# Reading the interface of a minibinder for a CENP-V/GFA protein

The target is a CENP-V/GFA domain-containing protein from Pseudomonadota, or possibly one domain of it: MIKSDDTTDNEITGRCYCGATTIRATRQPMTIAYCHCADCRRVTGAPVAAFAAFDAAAVTFTPDAGQKVTATPGVERTFCGNCGSPISGRYDYLPGQVYIPVGVLEQANRLAPRLHAHASQRLTWLHIEDDLQRFDASSRVQLLKAQNRQT

The starting design is an 83-residue minibinder: SLSAQELMDLGWLYFFAAQGAIDGNDGATREDAIEVVEEAIELMEEVVRQLREIGSEEARVNVRINELQIAYLRRKLRELRAQ

Predicted structure:
Amino acid sequence: MIKSDDTTDNEITGRCYCGATTIRATRQPMTIAYCHCADCRRVTGAPVAAFAAFDAAAVTFTPDAGQKVTATPGVERTFCGNCGSPISGRYDYLPGQVYIPVGVLEQANRLAPRLHAHASQRLTWLHIEDDLQRFDASSRVQLLKAQNRQT
Amino acid sequence: SLSAQELMDLGWLYFFAAQGAIDGNDGATREDAIEVVEEAIELMEEVVRQLREIGSEEARVNVRINELQIAYLRRKLRELRAQ
Repeated sequence: MIKSDDTTDNEITGRCYCGATTIRATRQPMTIAYCHCADCRRVTGAPVAAFAAFDAAAVTFTPDAGQKVTATPGVERTFCGNCGSPISGRYDYLPGQVYIPVGVLEQANRLAPRLHAHASQRLTWLHIEDDLQRFDASSRVQLLKAQNRQT
Repeated sequence: SLSAQELMDLGWLYFFAAQGAIDGNDGATREDAIEVVEEAIELMEEVVRQLREIGSEEARVNVRINELQIAYLRRKLRELRAQ
């Protein structure tokens, strides 16, 4: 019997819902995050997004990353033109990085988020129980304002 | 001591918090954003220092990425202060 055993531990693969767009990354993501921001919710239609951050040089999209959308200056997102799956995000202020939704990656069960970005924007009914780091502008601003009132 | 991966994750966490304040998330004022960005830069510079001590190939790649992110935040800080 032919044994299937050729997958490398460093390779990440993925595809859109319909299969027209495929993804290959030759390095592990640098970080993986939940993103609670309203923009991520609107882009995905989900109550929270999960994105893996890759070195863009390590990622190939075949035949390409899909249809490009620039709704916010400096933010380019792509979607499969056939099925609408979100495929990638790039940010002018994060050069050399590409963000891919964990949900389109074949290794998703091994790509658990390690932090919560924009946790203050979390939908109040969404409960994710974990010990992950949650640091955001809201909690730091509130602490700083409390300290200033005491002086 | 933190692992290389824990350090890299903290760098992104601090960066996202700073960018959120720059964007005015949760009603952050210009003065609030200045304070959050200043703190984020300090924390990310410590992340860079510790990644350099580890010195692995992946840590070196992430040092370069964090330095670009810090440079961006320094530009934003100058812009915020000049308003």

The binder has three helices. The first lies across target strand residues Met30, Thr31, Gln97 and Leu115, and reaches loops carrying Tyr93, Leu94 and Phe135. The second meets the target near Arg140, and the third near Met30 and Tyr93.

Every structure and binding effect here is predicted by computation, not measured. Each variant is built on the best design so far, the incumbent, and its substitutions carry forward only if it outranks that design.

## The middle of helix 1

Q: Binder Leu10 grazes target Gln133, while Leu13 rests against target Leu115, Gln133 and Phe135. What do Leu10Ile and Leu13Glu do together?

A: The modelled interaction gets weaker. Ile10 has no steady partner, Glu13 keeps only Leu115 and Phe135, and binder Trp12 loses its hydrogen bonds. A charge beside hydrophobic side chains may be costly, though neither substitution is tested alone.

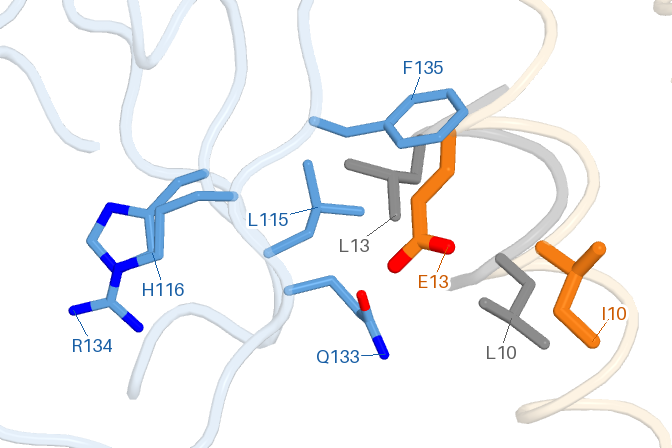
Leu13Glu and Leu10Ile are shown with old side chains in gray, new ones in orange, and target residues including Leu115, Gln133 and Phe135 in blue. Dashes in these pictures mark polar contacts in a single prediction; some don't hold up in repeat predictions, and the text doesn't count them.

Q: What about Leu13Phe at the same patch, with Leu43Trp at a helix 2 position that has no steady target contact?

A: The modelled interaction becomes much weaker. The binder cannot be placed reliably, so there are no contacts to show which larger side chain is responsible.

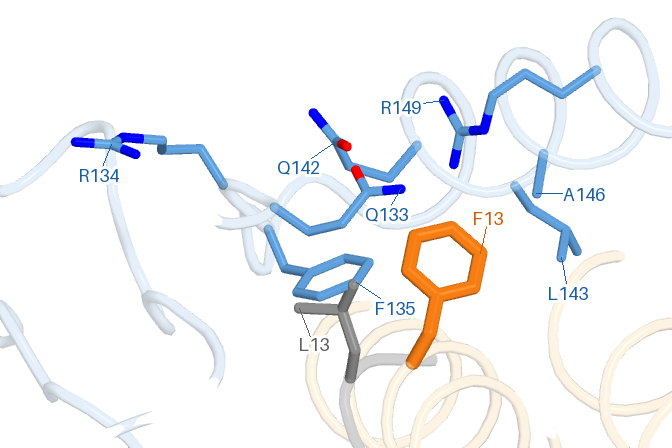
Leu13Phe is drawn with target Gln133, Phe135, Leu143 and Ala146.

Q: Binder Trp12 lies against target Met30, Thr31 and Gln97, and hydrogen-bonds to Gln97 and Tyr99. How does Trp12Ser fare?

A: It weakens the modelled interaction. Ser12 touches and hydrogen-bonds to Thr31 but loses the other partners. Serine is probably too small to cover the surface that a ring spans.

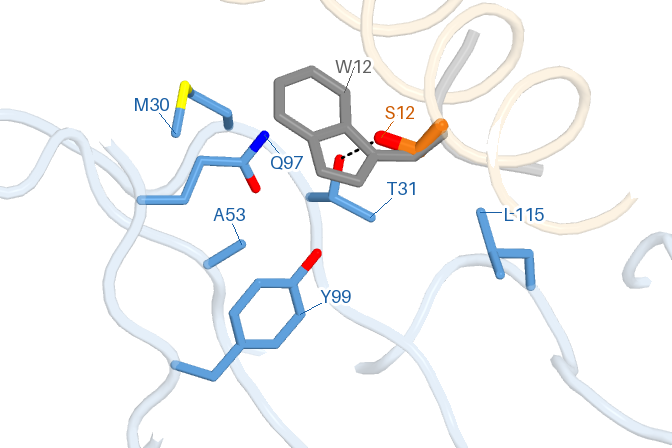
Trp12Ser appears among target Met30, Thr31, Gln97 and Tyr99.

## The Tyr93 loop and the far end of helix 1

Q: Binder Gln19 leans on target Tyr93. What happens with Gln19Ala?

A: The result is a weaker modelled interaction. Ala19 makes no lasting contact, and binder Trp12 loses its hydrogen bond to target Gln97. Reaching the tyrosine likely takes a longer side chain.

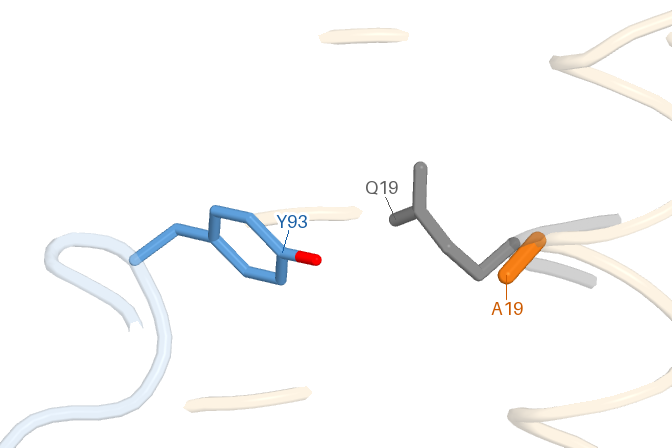
Gln19Ala is shown beside target Tyr93.

Q: Binder Gly20 brushes target His118 and Ala137, and Asn25, in the following loop, brushes target His118 and Gln121. What comes of Gly20Leu with Asn25Met?

A: The modelled interaction gets far weaker. Leu20 presses against His118 and Ala137, while Met25 stays marginal. The binder shifts, and its Trp12 loses target Met30 and Gln97. Added bulk may lever the helix out of place, although the two substitutions cannot be separated.

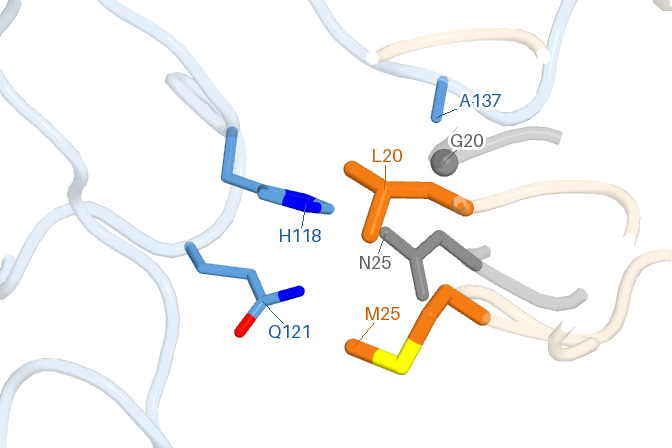
Gly20Leu and Asn25Met appear with target His118, Gln121 and Ala137.

Q: Binder Phe15 sits against target Tyr93 and Leu94. What does Phe15Ile change?

A: The modelled interaction gets much stronger, and this variant becomes the incumbent. Ile15 keeps both partners, and binder Phe16 now reaches them too. The smaller side chain plausibly lets its neighbour settle against this loop, outweighing the salt bridges lost from helix 2.

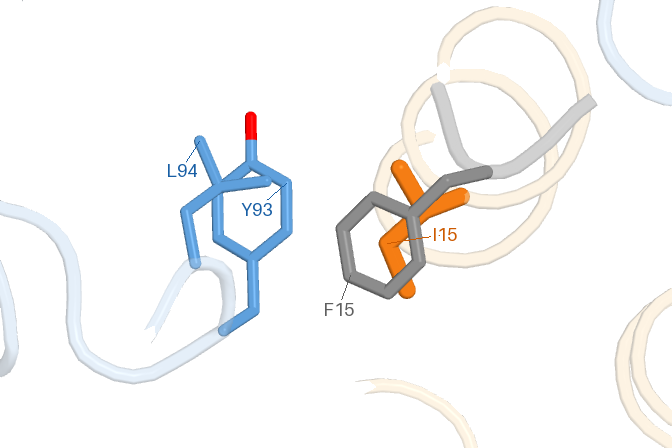
Phe15Ile is drawn next to target Tyr93 and Leu94.

Q: Binder Gln5 hydrogen-bonds to the target's Met30 backbone and touches its Arg114, while binder Tyr72 meets target Tyr93. How do Gln5Leu and Tyr72Ile compare?

A: The modelled interaction is about the same, so the incumbent stays. Leu5 loses its hold, whereas Ile72 keeps Tyr93 and adds target Pro95. A loss at one site may offset a gain at the other.

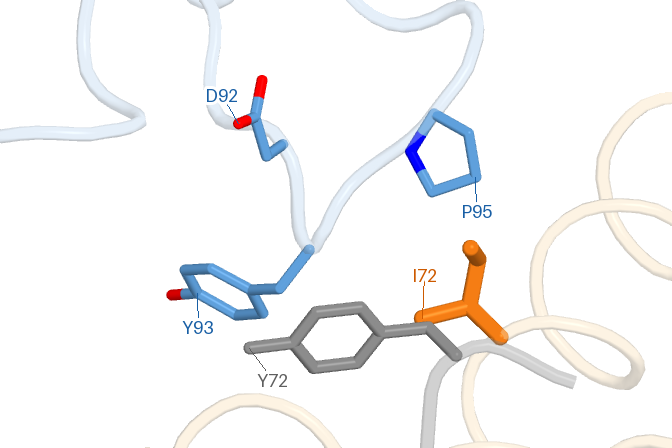
Tyr72Ile is shown with target Asp92, Tyr93 and Pro95.

## Across the target's strands

Q: Binder Trp12 hydrogen-bonds to target Gln97 and Tyr99, and Leu13 occupies the target's Leu115 and Phe135 patch. What follows from Trp12Phe plus Leu13Phe?

A: Little changes in the strength of the modelled interaction. In a shifted pose, Phe12 covers target Met30, Thr31, Ala53 and Gln97, and Phe13 adds target Ala146. Extra packing may compensate for the missing hydrogen bonds. Phe13 is thus tolerated here, which casts some suspicion on its earlier companion, Leu43Trp.

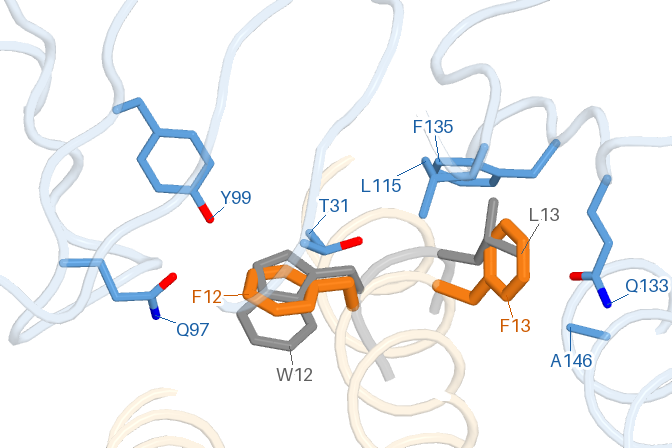
Trp12Phe and Leu13Phe appear among target Thr31, Gln97, Leu115 and Phe135.

Q: Binder Asp9 hydrogen-bonds to target Thr31, forms a salt bridge with Arg114 and touches Leu115. What is the effect of Asp9Gly?

A: The modelled interaction holds roughly level. Gly9 gives up those contacts, but the binder moves and its Glu57 pairs with target Arg27. New contacts from helix 3 may make up the difference.

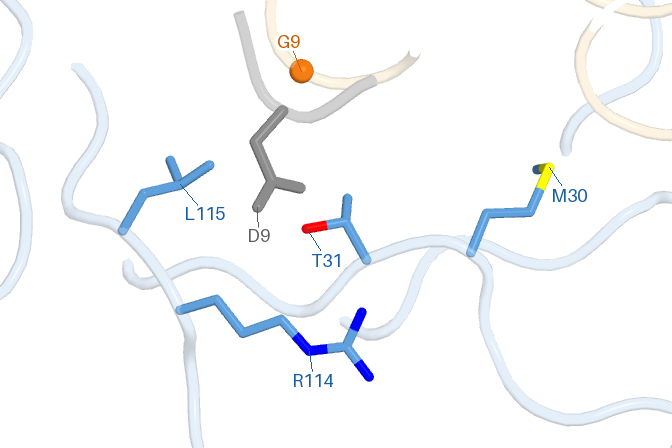
Asp9Gly is drawn with target Met30, Thr31, Arg114 and Leu115.

## The flanking helices and the Tyr93 loop

Q: Binder Leu68, on helix 3, rests on target Pro95. Does Leu68Tyr matter?

A: The modelled interaction is about as strong as before. Tyr68 also meets Pro95, while the pose shifts and binder Phe16 leaves target Tyr93 and Leu94. The ring seems to offer no net advantage.

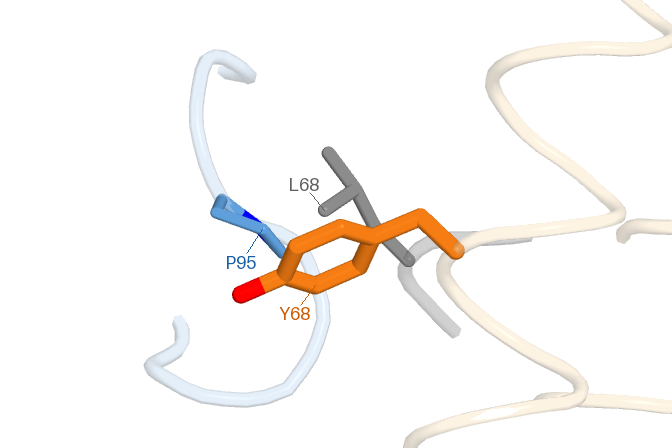
Leu68Tyr is shown beside target Pro95.

Q: Binder Ile15 contacts target Tyr93 and Leu94, and Glu35 on helix 2 hydrogen-bonds to target Gln142. Where do Ile15Phe and Glu35His lead?

A: They lead to a far weaker modelled interaction. His35 finds no steady partner. Phe15 still touches Tyr93 and Leu94, but the binder shifts and its Phe16 loses both. This mirrors Phe15Ile, making the restored phenylalanine the likely cause, though His35 may contribute.

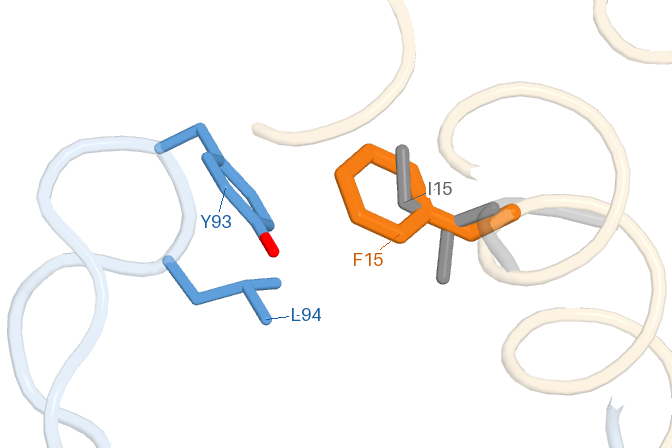
Ile15Phe appears with target Tyr93 and Leu94.

Q: Near Glu35's bond to target Gln142, binder Glu39 touches target Val141 and forms a salt bridge with Lys145. What about Glu35Ser with Glu39Asp?

A: The modelled interaction is essentially unchanged. Ser35 has no lasting contact, and Asp39 pairs with target Arg140 instead. These polar contacts appear replaceable. The incumbent still carries only Phe15Ile.

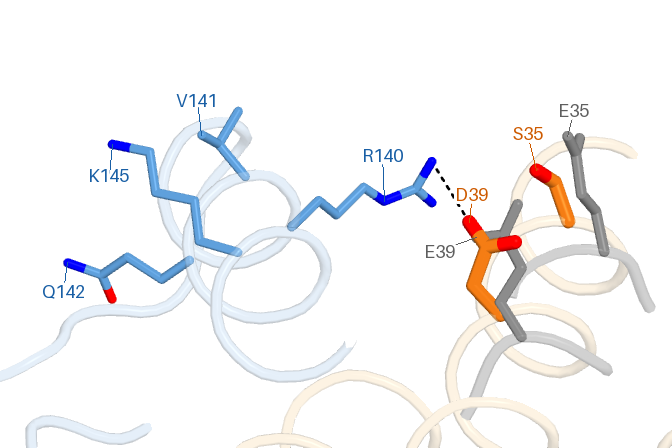
Glu35Ser and Glu39Asp are drawn with target Arg140, Val141, Gln142 and Lys145.

## Around Met30, Gln97 and the rim

Q: Binder Met8 skims target Met30, and Trp12 spans target Met30, Thr31, Gln97 and Tyr99. How do Met8Ser and Trp12His perform?

A: The modelled interaction gets stronger, and both enter the incumbent. Ser8 hydrogen-bonds to the Met30 backbone. His12 still covers Met30 and Thr31 and bonds to Gln97, while binder Glu57 gains a salt bridge to target Arg27. Compact polar side chains may suit this partly polar surface, but the credit belongs to the pair.

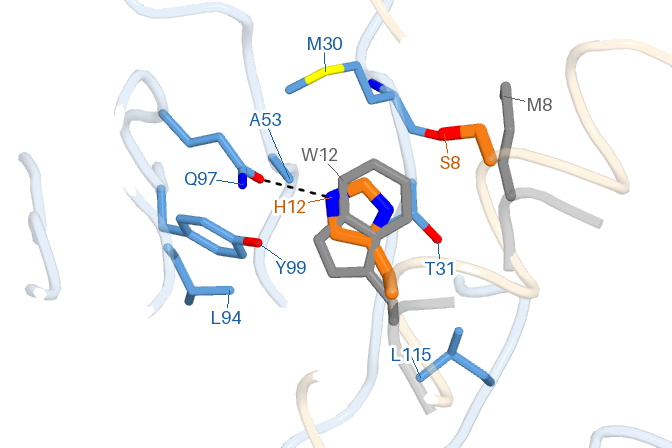
Met8Ser and Trp12His are shown among target Met30, Thr31, Gln97 and Tyr99.

Q: Binder Asp26 hydrogen-bonds to target Ser120, touches Ser138 and lies near the like-charged Asp136. Binder Glu57 pairs with target Arg27. What do Asp26Gly and Glu57Asp do?

A: They leave the modelled interaction about where it was. Gly26 only grazes Ser120, and Asp57 hardly reaches Arg27. Relief from charge repulsion might balance the lost bonds.

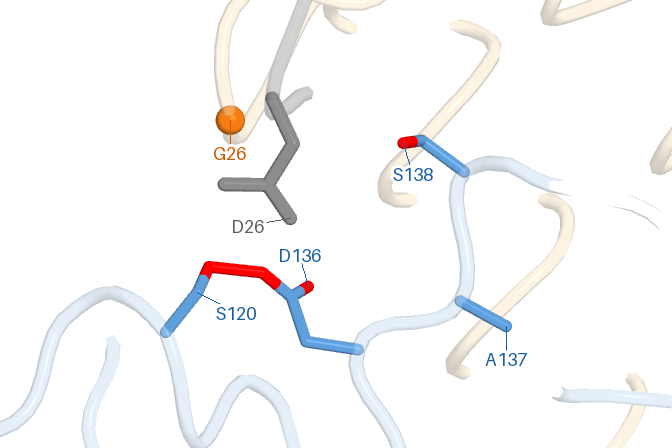
Asp26Gly appears with target Ser120, Asp136, Ala137 and Ser138.

Q: Binder Leu13 now touches target Gln133 and Phe135, and Gln69 on helix 3 hydrogen-bonds to target Gln97. What results from Leu13Gln with Gln69Met?

A: A stronger modelled interaction makes this the incumbent. Gln13 lies against target Leu115 and Phe135, Met69 only skims the Tyr93 loop and Gln97, and helix 2 gains contacts with target Arg140 and Leu143. Neutral glutamine may suit this patch better than glutamate, but the contacts do not clearly explain the gain or assign it to either substitution.

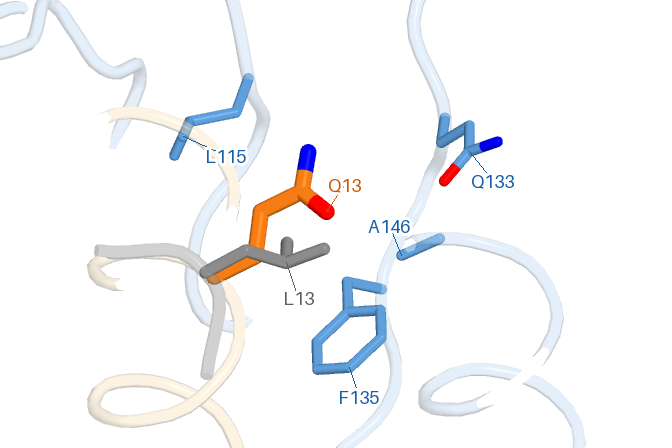
Leu13Gln is drawn with target Leu115, Gln133, Phe135 and Ala146.

Q: Binder Gln5 and Ser8 both hydrogen-bond to the target's Met30 backbone, and Gln5 also bonds to target Arg114. What happens with Gln5Met and Ser8His?

A: The modelled interaction weakens. Met5 rests on Arg114 and His8 on Met30, but those hydrogen bonds are gone. Packing alone probably serves an exposed backbone group less well than a polar partner does.

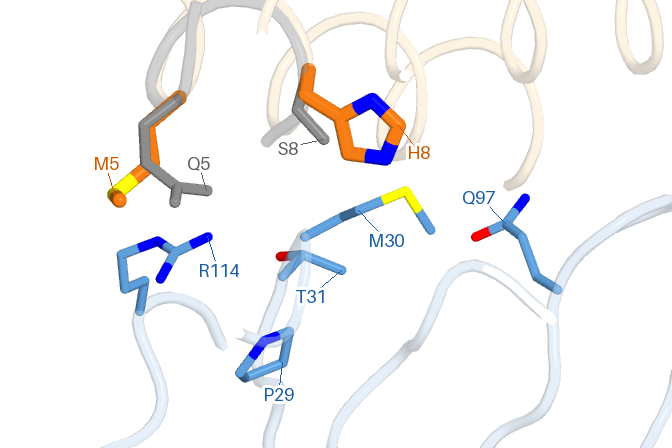
Gln5Met and Ser8His are shown near target Met30, Thr31 and Arg114.

Q: Binder Leu10 lightly touches target Ala146, as Asn62 on helix 3 does target Met30. How does Leu10Gln with Asn62Val turn out?

A: There is no clear change in the modelled interaction. Gln10 has no steady partner and Val62 remains at the fringe of Met30, suggesting that neither position bears much load.

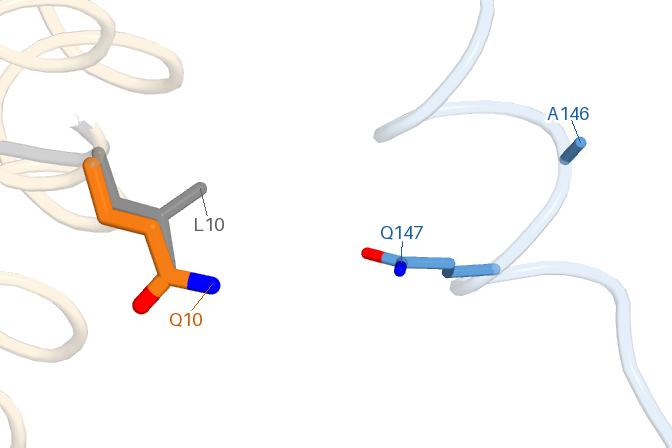
Leu10Gln appears beside target Ala146 and Gln147.

Q: Binder Ala21 meets target Ala137, and Ile65 on helix 3 nestles against target Met30, Gly96 and Gln97. What do Ala21Val and Ile65Leu bring?

A: The modelled interaction stays comparable. Val21 loses its contact, while Leu65 keeps its partners and adds target Asp55. The effects may cancel, or both may be small.

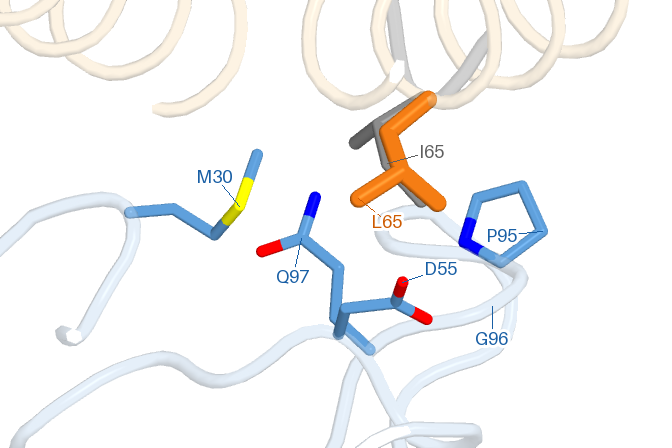
Ile65Leu is drawn with target Met30, Asp55, Gly96 and Gln97.

## What this target wants from a binder

The best design carries Met8Ser, Trp12His, Leu13Gln, Phe15Ile and Gln69Met. Its interface is confidently predicted, and its modelled interaction is much stronger than the starting design's.

Its sequence is: SLSAQELSDLGHQYIFAAQGAIDGNDGATREDAIEVVEEAIELMEEVVRQLREIGSEEARVNVRINELMIAYLRRKLRELRAQ

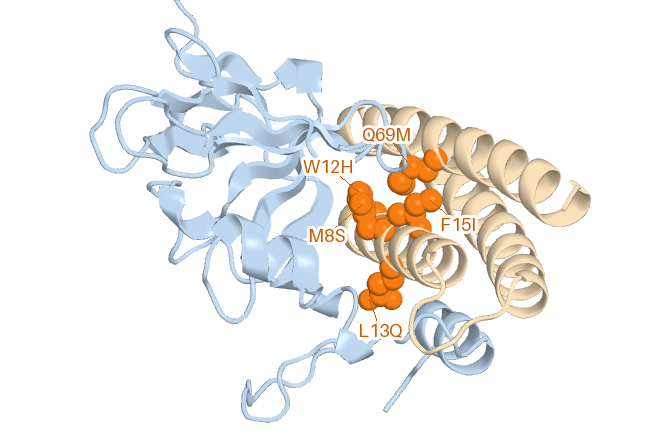
The final complex shows the target in pale blue and the binder in pale orange, with side chains that differ from the start as orange spheres.

Helix 1 carries the interface. The predictions most clearly favor isoleucine over phenylalanine at binder position 15, apparently letting Phe16 reach target Tyr93 and Leu94. They also favor enough length at position 19 to reach Tyr93, and a ring at position 12 over target Thr31. Evidence from paired substitutions supports histidine there, hydrogen-bonding side chains at positions 5 and 8 for the target's Met30 backbone, and uncharged Gln13 together with Met69.

The other helices provide support. Binder Ile65, Leu68 and Tyr72 line the target's Asp92 to Gln97 stretch, binder Glu57 and Arg64 pair with target Arg27 and Asp55, and binder Glu39 and Leu43 meet target Leu143. Several of these positions accept alternatives with little predicted effect, as does binder Asp9 despite its salt bridge.

The predictions disfavor very small side chains at binder positions 12 and 19. With less certainty, because these changes come in pairs, they also argue against a negative charge at 13, tryptophan at 43, added bulk at 20 and 25, and losing the hydrogen bonds at 5 and 8 together.